Engineer: The target is the FdxN element excision controlling factor protein from Cyanobacteriota: MDKVTHYRQVIKEIIHQHSRYSPSQKDCDTLGIIDEASDNYLLVDVGWYDSKRTHFVILHLRIVEQKIYVEWDGLESGVTRILLDKGVPKDDIILGFIRPEKRDLIDFSLI

The starting nanobody, numbered sequentially rather than by an antibody scheme, is: EVQLVESGGGVVQPGGSLRLSCAASGFLILVRFMSWVRQAPGKGPEWVSSIIQGSDDTLYADSVKGRFTISRDNSKNTLYLQMNSLRPEDTALYYCARDLYPPEFLRFSVSSQGTLVTVSS

Analyst: All structures and binding effects here are computed predictions, not laboratory measurements.

Engineer: In the binder's CDR2 loop, I52 rests against target W72, while G54 grazes target F97, I98 and R99. Is predicted binding lost with I52V/G54S?

Analyst: Yes, it declines sharply, and the mutant cannot be placed reliably on the target. Valine may cover W72 less well, or serine may crowd a spot suited to glycine. The starting design remains our reference.

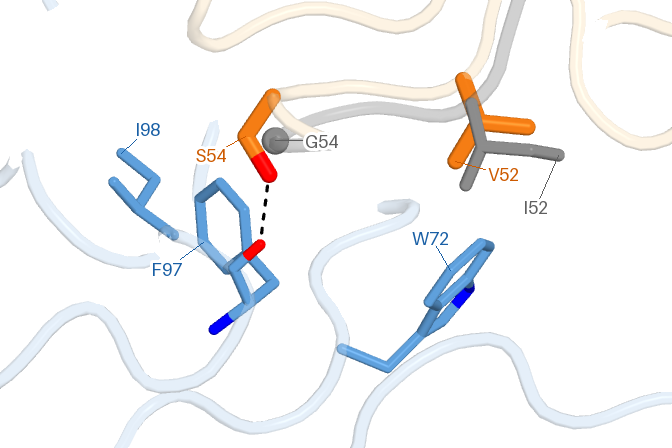
Binder mutations I52V/G54S near target W72, F97 and I98, with old side chains gray, new ones orange and target residues blue. In every panel, a dashed line is a polar contact in that particular model; the text follows the consensus of the predictions, so the two can differ.

Engineer: L28, in CDR1, lies against target I106 and L110. How does L28F/G54V compare with the reference in predicted affinity?

Analyst: It falls far short, with no dependable binding pose. A second loss involving G54 suggests that position needs glycine's small size or backbone freedom, though the bulkier F28 could contribute.

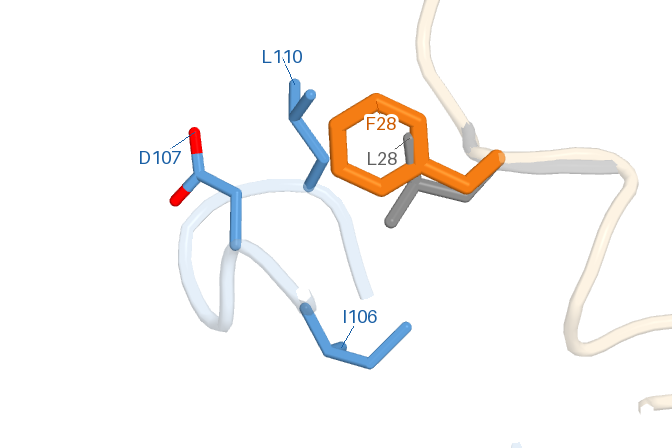
Binder L28F, overlaid on the earlier pose, beside target I106, D107 and L110.

Engineer: R32, in CDR1, hydrogen bonds to the backbone of target E76. Is modelled binding enhanced by R32Q/G54F?

Analyst: No, it is greatly diminished, and the pose is uncertain. A ring at 54 may not fit beside target F97 and I98, but its effect cannot be separated from that of shortening R32.

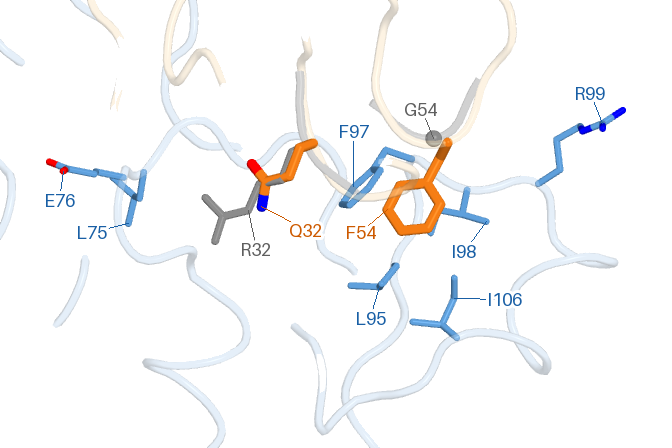
Binder R32Q/G54F, overlaid on the earlier pose, near target L75, E76, F97 and I98.

Engineer: F33, in CDR1, contacts target W72, and the backbone of E104, in CDR3, hydrogen bonds to target K52. Up, down or flat: how does F33N/E104H affect predicted binding?

Analyst: Up, so this becomes the reference. N33 still meets W72, while H104 only brushes K52. Binder R32 gains a hydrogen bond to the target L75 backbone, and P102 loses contact with target F56. Position 33 evidently needs no aromatic ring, but these contacts do not clearly explain the gain.

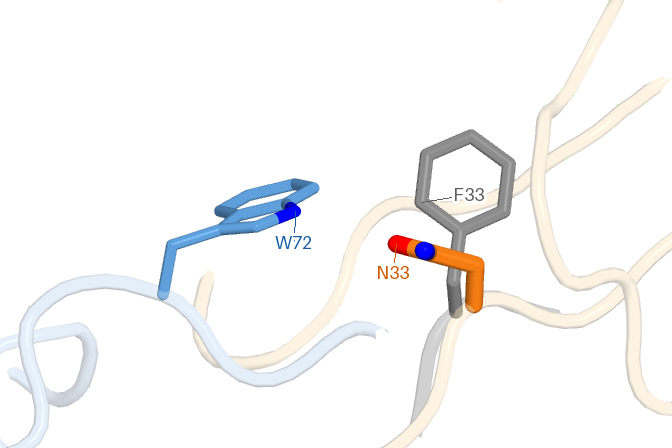
Binder F33N beside target W72.

Engineer: In CDR3, Y101 now hydrogen bonds to target D45 and lies against target F56 and I58, while P102 has no consistent partner. Is predicted binding lost with Y101L/P102R?

Analyst: No, it's gained, and both mutations carry forward. R102 takes over F56 and I58 and forms a salt bridge with D45, while L101 settles against target W72. Binder P103 and H104 gain packing against target F56 and K52 respectively, although F105 leaves F56. Arginine plausibly suits this spot because its long stem can cover hydrophobic residues while its charged tip reaches an acid. Still, the gain belongs to the pair.

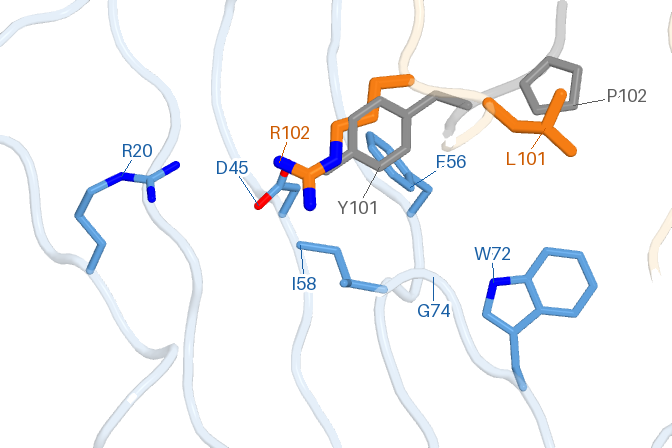
Binder Y101L/P102R among target D45, F56, I58 and W72.

Engineer: N33I/R102V replaces the asparagine on target W72 and the arginine bridging to target D45. How does its expected affinity compare with the reference?

Analyst: It falls short. I33 keeps the W72 contact and V102 reaches target F56, but the salt bridge and packing against target I58 disappear, and binder L101 leaves W72. A short, uncharged valine probably cannot do both of arginine's jobs.

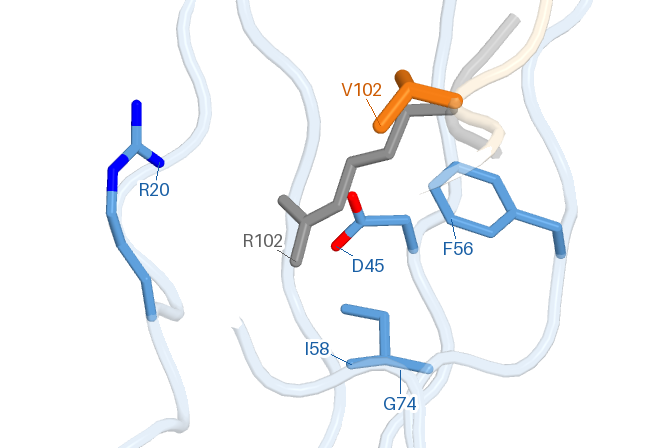
Binder R102V near target D45, F56 and I58.

Engineer: H104 sits against target Y49 and K52, and R102 spans target D45, F56 and I58. Is predicted binding enhanced by R102V/H104N?

Analyst: No, it is strongly diminished. V102 makes no lasting contact, and N104 keeps Y49 but loses K52. Weakening two CDR3 contact points at once may explain why this fares worse than the previous valine mutant.

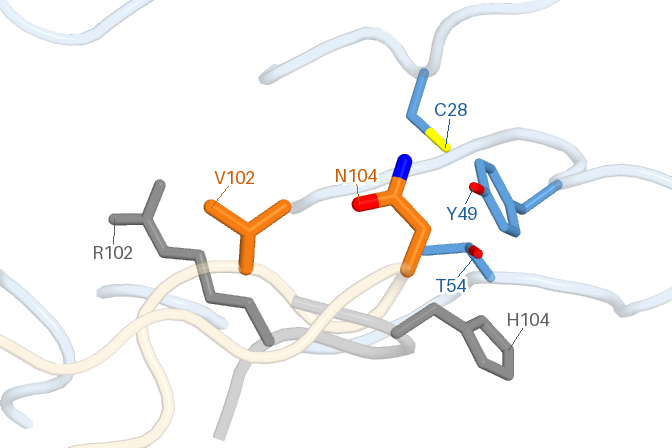
Binder R102V/H104N, with the old binder overlaid on the new pose, near target C28, Y49 and T54.

Engineer: L28 touches target L110, and their backbones share a hydrogen bond. Up, down or flat: what is predicted for L28R/R102Y, which also replaces the bridging arginine?

Analyst: Down, by a lot. R28 preserves both L110 contacts. Y102 meets target F56 and hydrogen bonds to target D45, but misses target I58, and binder P103 comes off F56. A neutral hydrogen bond seems a poor substitute for the salt bridge, though a charge at 28 may also cost something.

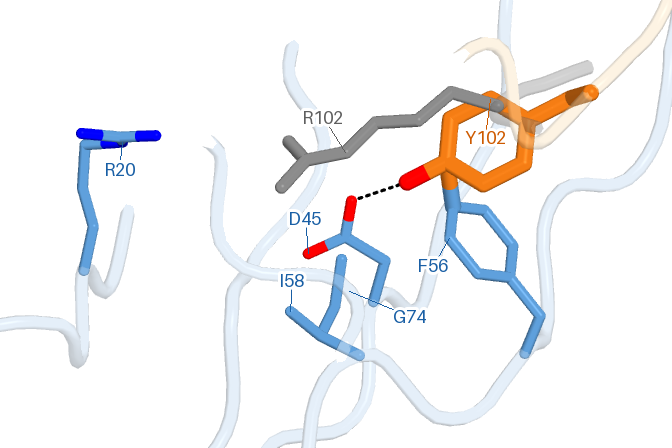
Binder R102Y beside target D45, F56 and I58.

Engineer: G54 skims target F97 and I98, and L100, in CDR3, leans on target E76. Is modelled binding lost with G54V/L100G?

Analyst: Yes, it declines, and the pose shifts. V54 presses against F97, while G100 hardly reaches E76. Binder L30 leaves I98, and R32 trades its hydrogen bonds to the target E76 and S77 backbones for a salt bridge with target D73. Valine may push the binder aside, or removing leucine may loosen CDR3. Either way, the new contacts do not compensate.

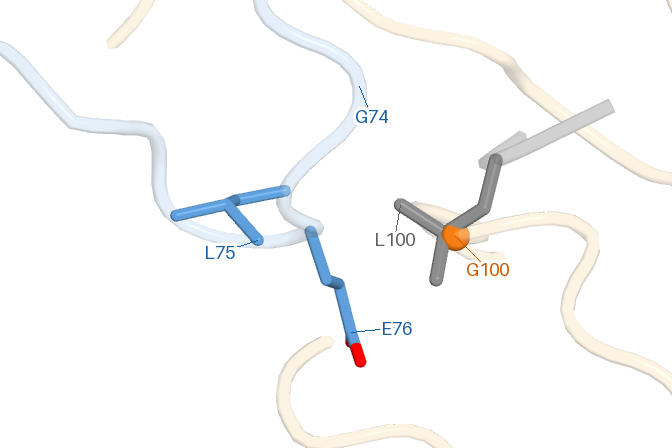
Binder L100G near target G74, L75 and E76.

Engineer: G26, at the start of CDR1, only grazes target L110. How does G26L/R102Y, again replacing the partner of target D45, compare in predicted affinity?

Analyst: It falls short of the reference. L26 adds no real contact, and Y102 retains only target F56. Binder L101, P103 and H104 all lose packing, which suggests that R102 helps seat the surrounding loop.

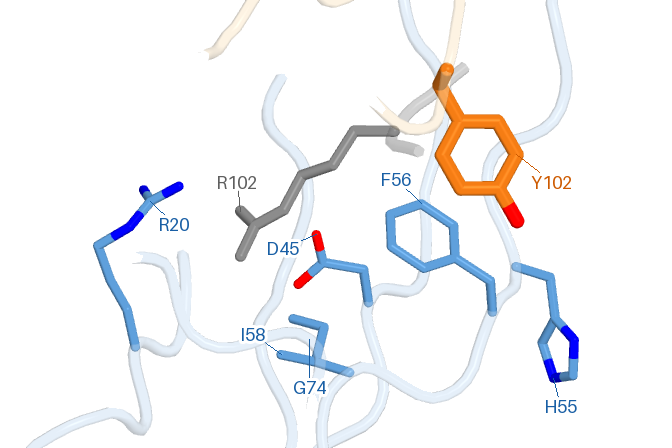
Binder R102Y among target D45, H55, F56 and I58.

Engineer: G54Y/R102N changes the glycine near target F97 and I98 along with that same arginine. Is expected binding enhanced?

Analyst: No, it is greatly diminished, with no trustworthy pose from which to read contacts. Crowding at 54 and lost reach and charge at 102 are both plausible causes.

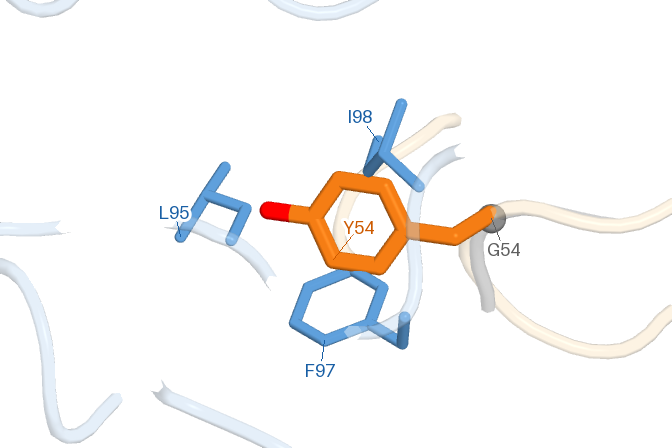
Binder G54Y, overlaid on the earlier pose, near target L95, F97 and I98.

Engineer: P103 shares target F56 with R102. Up, down or flat: how does R102H/P103Q affect predicted binding?

Analyst: Far down. Neither new residue holds a steady contact with the target. Histidine is shorter than arginine and mostly neutral, and losing proline may relax a bend that holds CDR3 against F56.

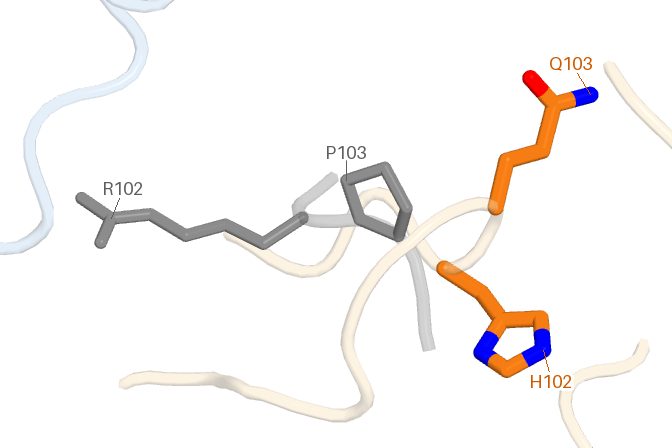
Binder R102H/P103Q, with the old binder overlaid on the new pose and no target residue near enough to draw.

Engineer: L28 contacts target L110, and L101 contacts target W72. Is predicted binding lost with L28I/L101Y?

Analyst: No, it's preserved at about the same level, so the reference stays. I28 loses the backbone hydrogen bond but touches both target I106 and L110. Y101 covers target F56 as well as W72. Both positions appear to accept another sizeable side chain with a hydrophobic surface, although opposing effects could be cancelling.

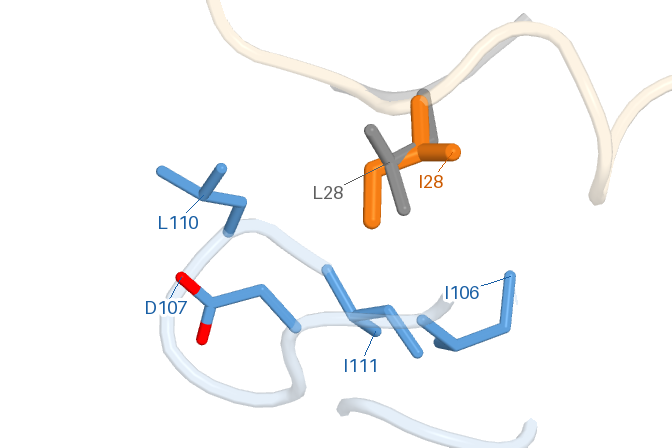
Binder L28I beside target I106, D107, L110 and I111.

Engineer: N33 rests on target W72, and H104 on target Y49 and K52. How does N33L/H104Y compare with the reference in modelled affinity?

Analyst: It falls short. Y104 keeps both partners and adds a hydrogen bond to the target R53 backbone, but L33 scarcely meets W72. Binder L101 also leaves W72, and R102 leaves target F56. The disturbed packing probably outweighs the added bond, and either mutation could be responsible.

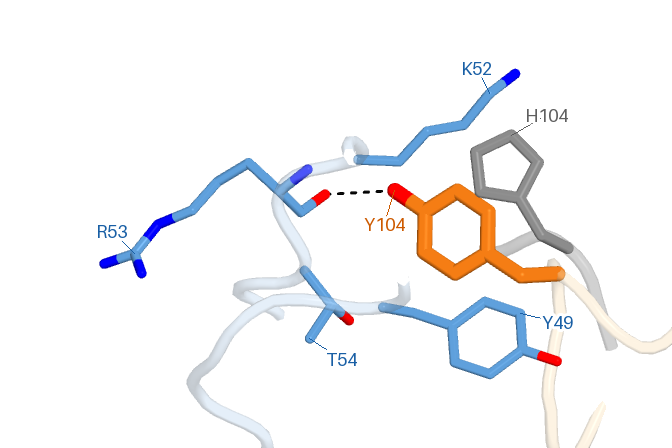
Binder H104Y near target Y49, K52, R53 and T54.

Engineer: Q53, in CDR2, nestles against target W72, D73 and F97 and hydrogen bonds to the D73 backbone. Binder R98, at the base of CDR3, just brushes target E76. Is predicted binding enhanced by Q53W/R98Y?

Analyst: No, it is severely diminished, and no reliable pose emerges. Tryptophan may be too large for glutamine's niche and unable to reproduce its hydrogen bond. R98Y might also disturb the support for CDR3.

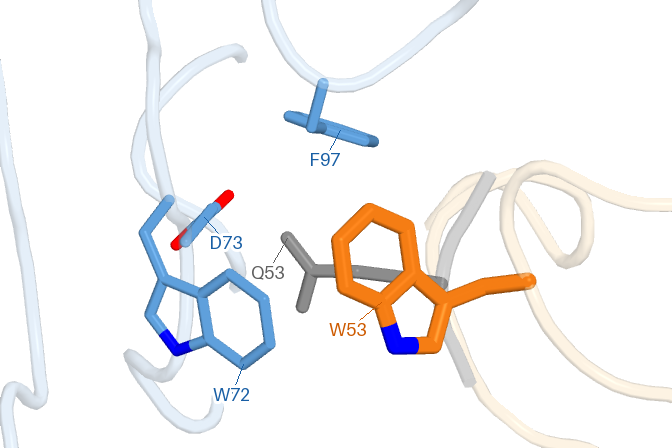
Binder Q53W beside target W72, D73 and F97.

Engineer: G26 lies at the fringe of target L110, and R32 hydrogen bonds to the backbones of target E76 and S77. Up, down or flat: what is predicted for G26F/R32N?

Analyst: Up, making this the reference. F26 still only skims L110, and N32 has no stable target contact. Elsewhere, binder R107 gains a salt bridge with E76, while S109 loses its hydrogen bond to it. Removing one arginine may let another approach that acid, but this is an inference, and neither mutation is isolated.

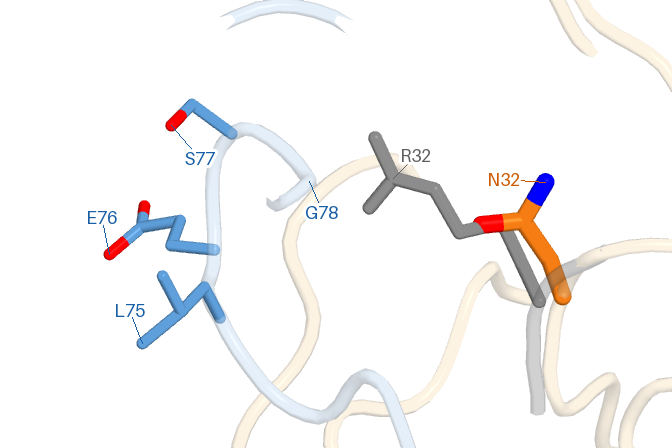
Binder R32N near target L75, E76, S77 and G78.

Engineer: S109, in CDR3, now only grazes target E76, as G54 does target F97 and I98. Is modelled binding lost with G54A/S109D?

Analyst: Yes, it declines steeply, leaving the pose unresolved. Even a methyl group may be unwelcome at 54, and aspartate could repel E76 or compete with it for binder R107.

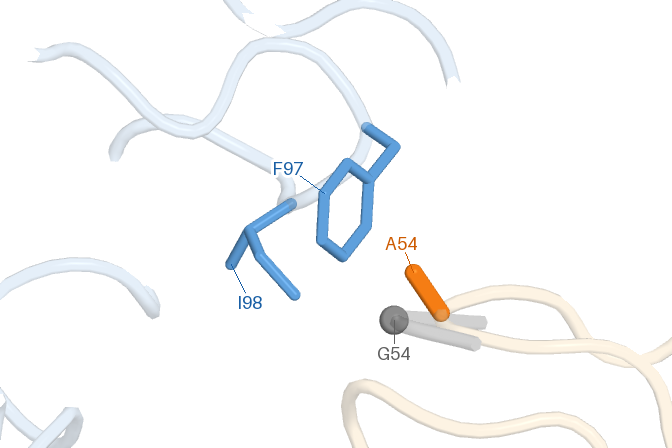
Binder G54A beside target F97 and I98.

Engineer: F26 lightly touches target L110. H104 lies against target Y49 and K52 and now hydrogen bonds to the target R53 backbone. How does F26G/H104Y compare in predicted affinity?

Analyst: It falls short of the reference. Both positions keep the same contacts, so those do not explain the loss. Both mutants containing H104Y have lost ground, which hints that histidine fits better, although F26 might instead help shape CDR1.

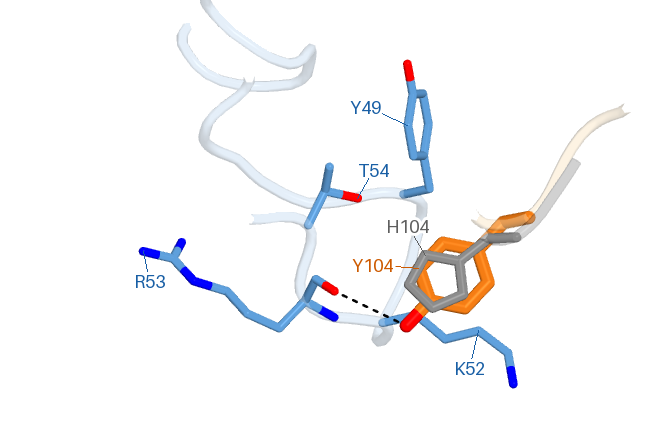
Binder H104Y among target Y49, K52, R53 and T54.

Engineer: Which design comes out best overall?

Analyst: The one carrying G26F/R32N/F33N/Y101L/P102R/E104H. It is predicted to bind far better than the start, with a confidently modelled interface. Its sequence is: EVQLVESGGGVVQPGGSLRLSCAASFFLILVNNMSWVRQAPGKGPEWVSSIIQGSDDTLYADSVKGRFTISRDNSKNTLYLQMNSLRPEDTALYYCARDLLRPHFLRFSVSSQGTLVTVSS

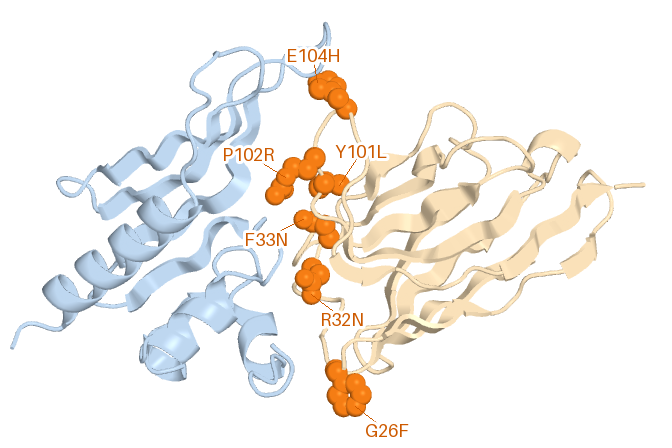
The whole final complex, with the target pale blue, the binder pale orange and side chains that differ from the start as orange spheres.

Engineer: What does this target want from a binder?

Analyst: The predictions favor covering its aromatic residues and adding polar contacts around them. Target W72 is surrounded by binder N33, I52, Q53 and L101, with Q53 also reaching target F97 and the D73 backbone. Aliphatic side chains at binder 28, 30 and 31 meet target L110, I98 and F97 respectively.

In CDR3, they favor arginine at 102 against target F56 and I58, with proline beside it at 103. That arginine bridges to target D45 in earlier models but bonds to the target G74 backbone in the final one, so its reach may matter as much as its charge. Binder H104 engages target Y49, K52 and the R53 backbone, with F105 also on Y49. Target E76 receives packing from binder L100 and a positive partner in R107.

The predictions disfavor replacing binder G54 or R102, since every mutant doing so loses ground. They also caution against a bulky ring at 53, an acid at 109, leucine or isoleucine at 33, and tyrosine at 104. Because all mutations come in pairs, the repeated patterns at 54 and 102 are the firmest guide.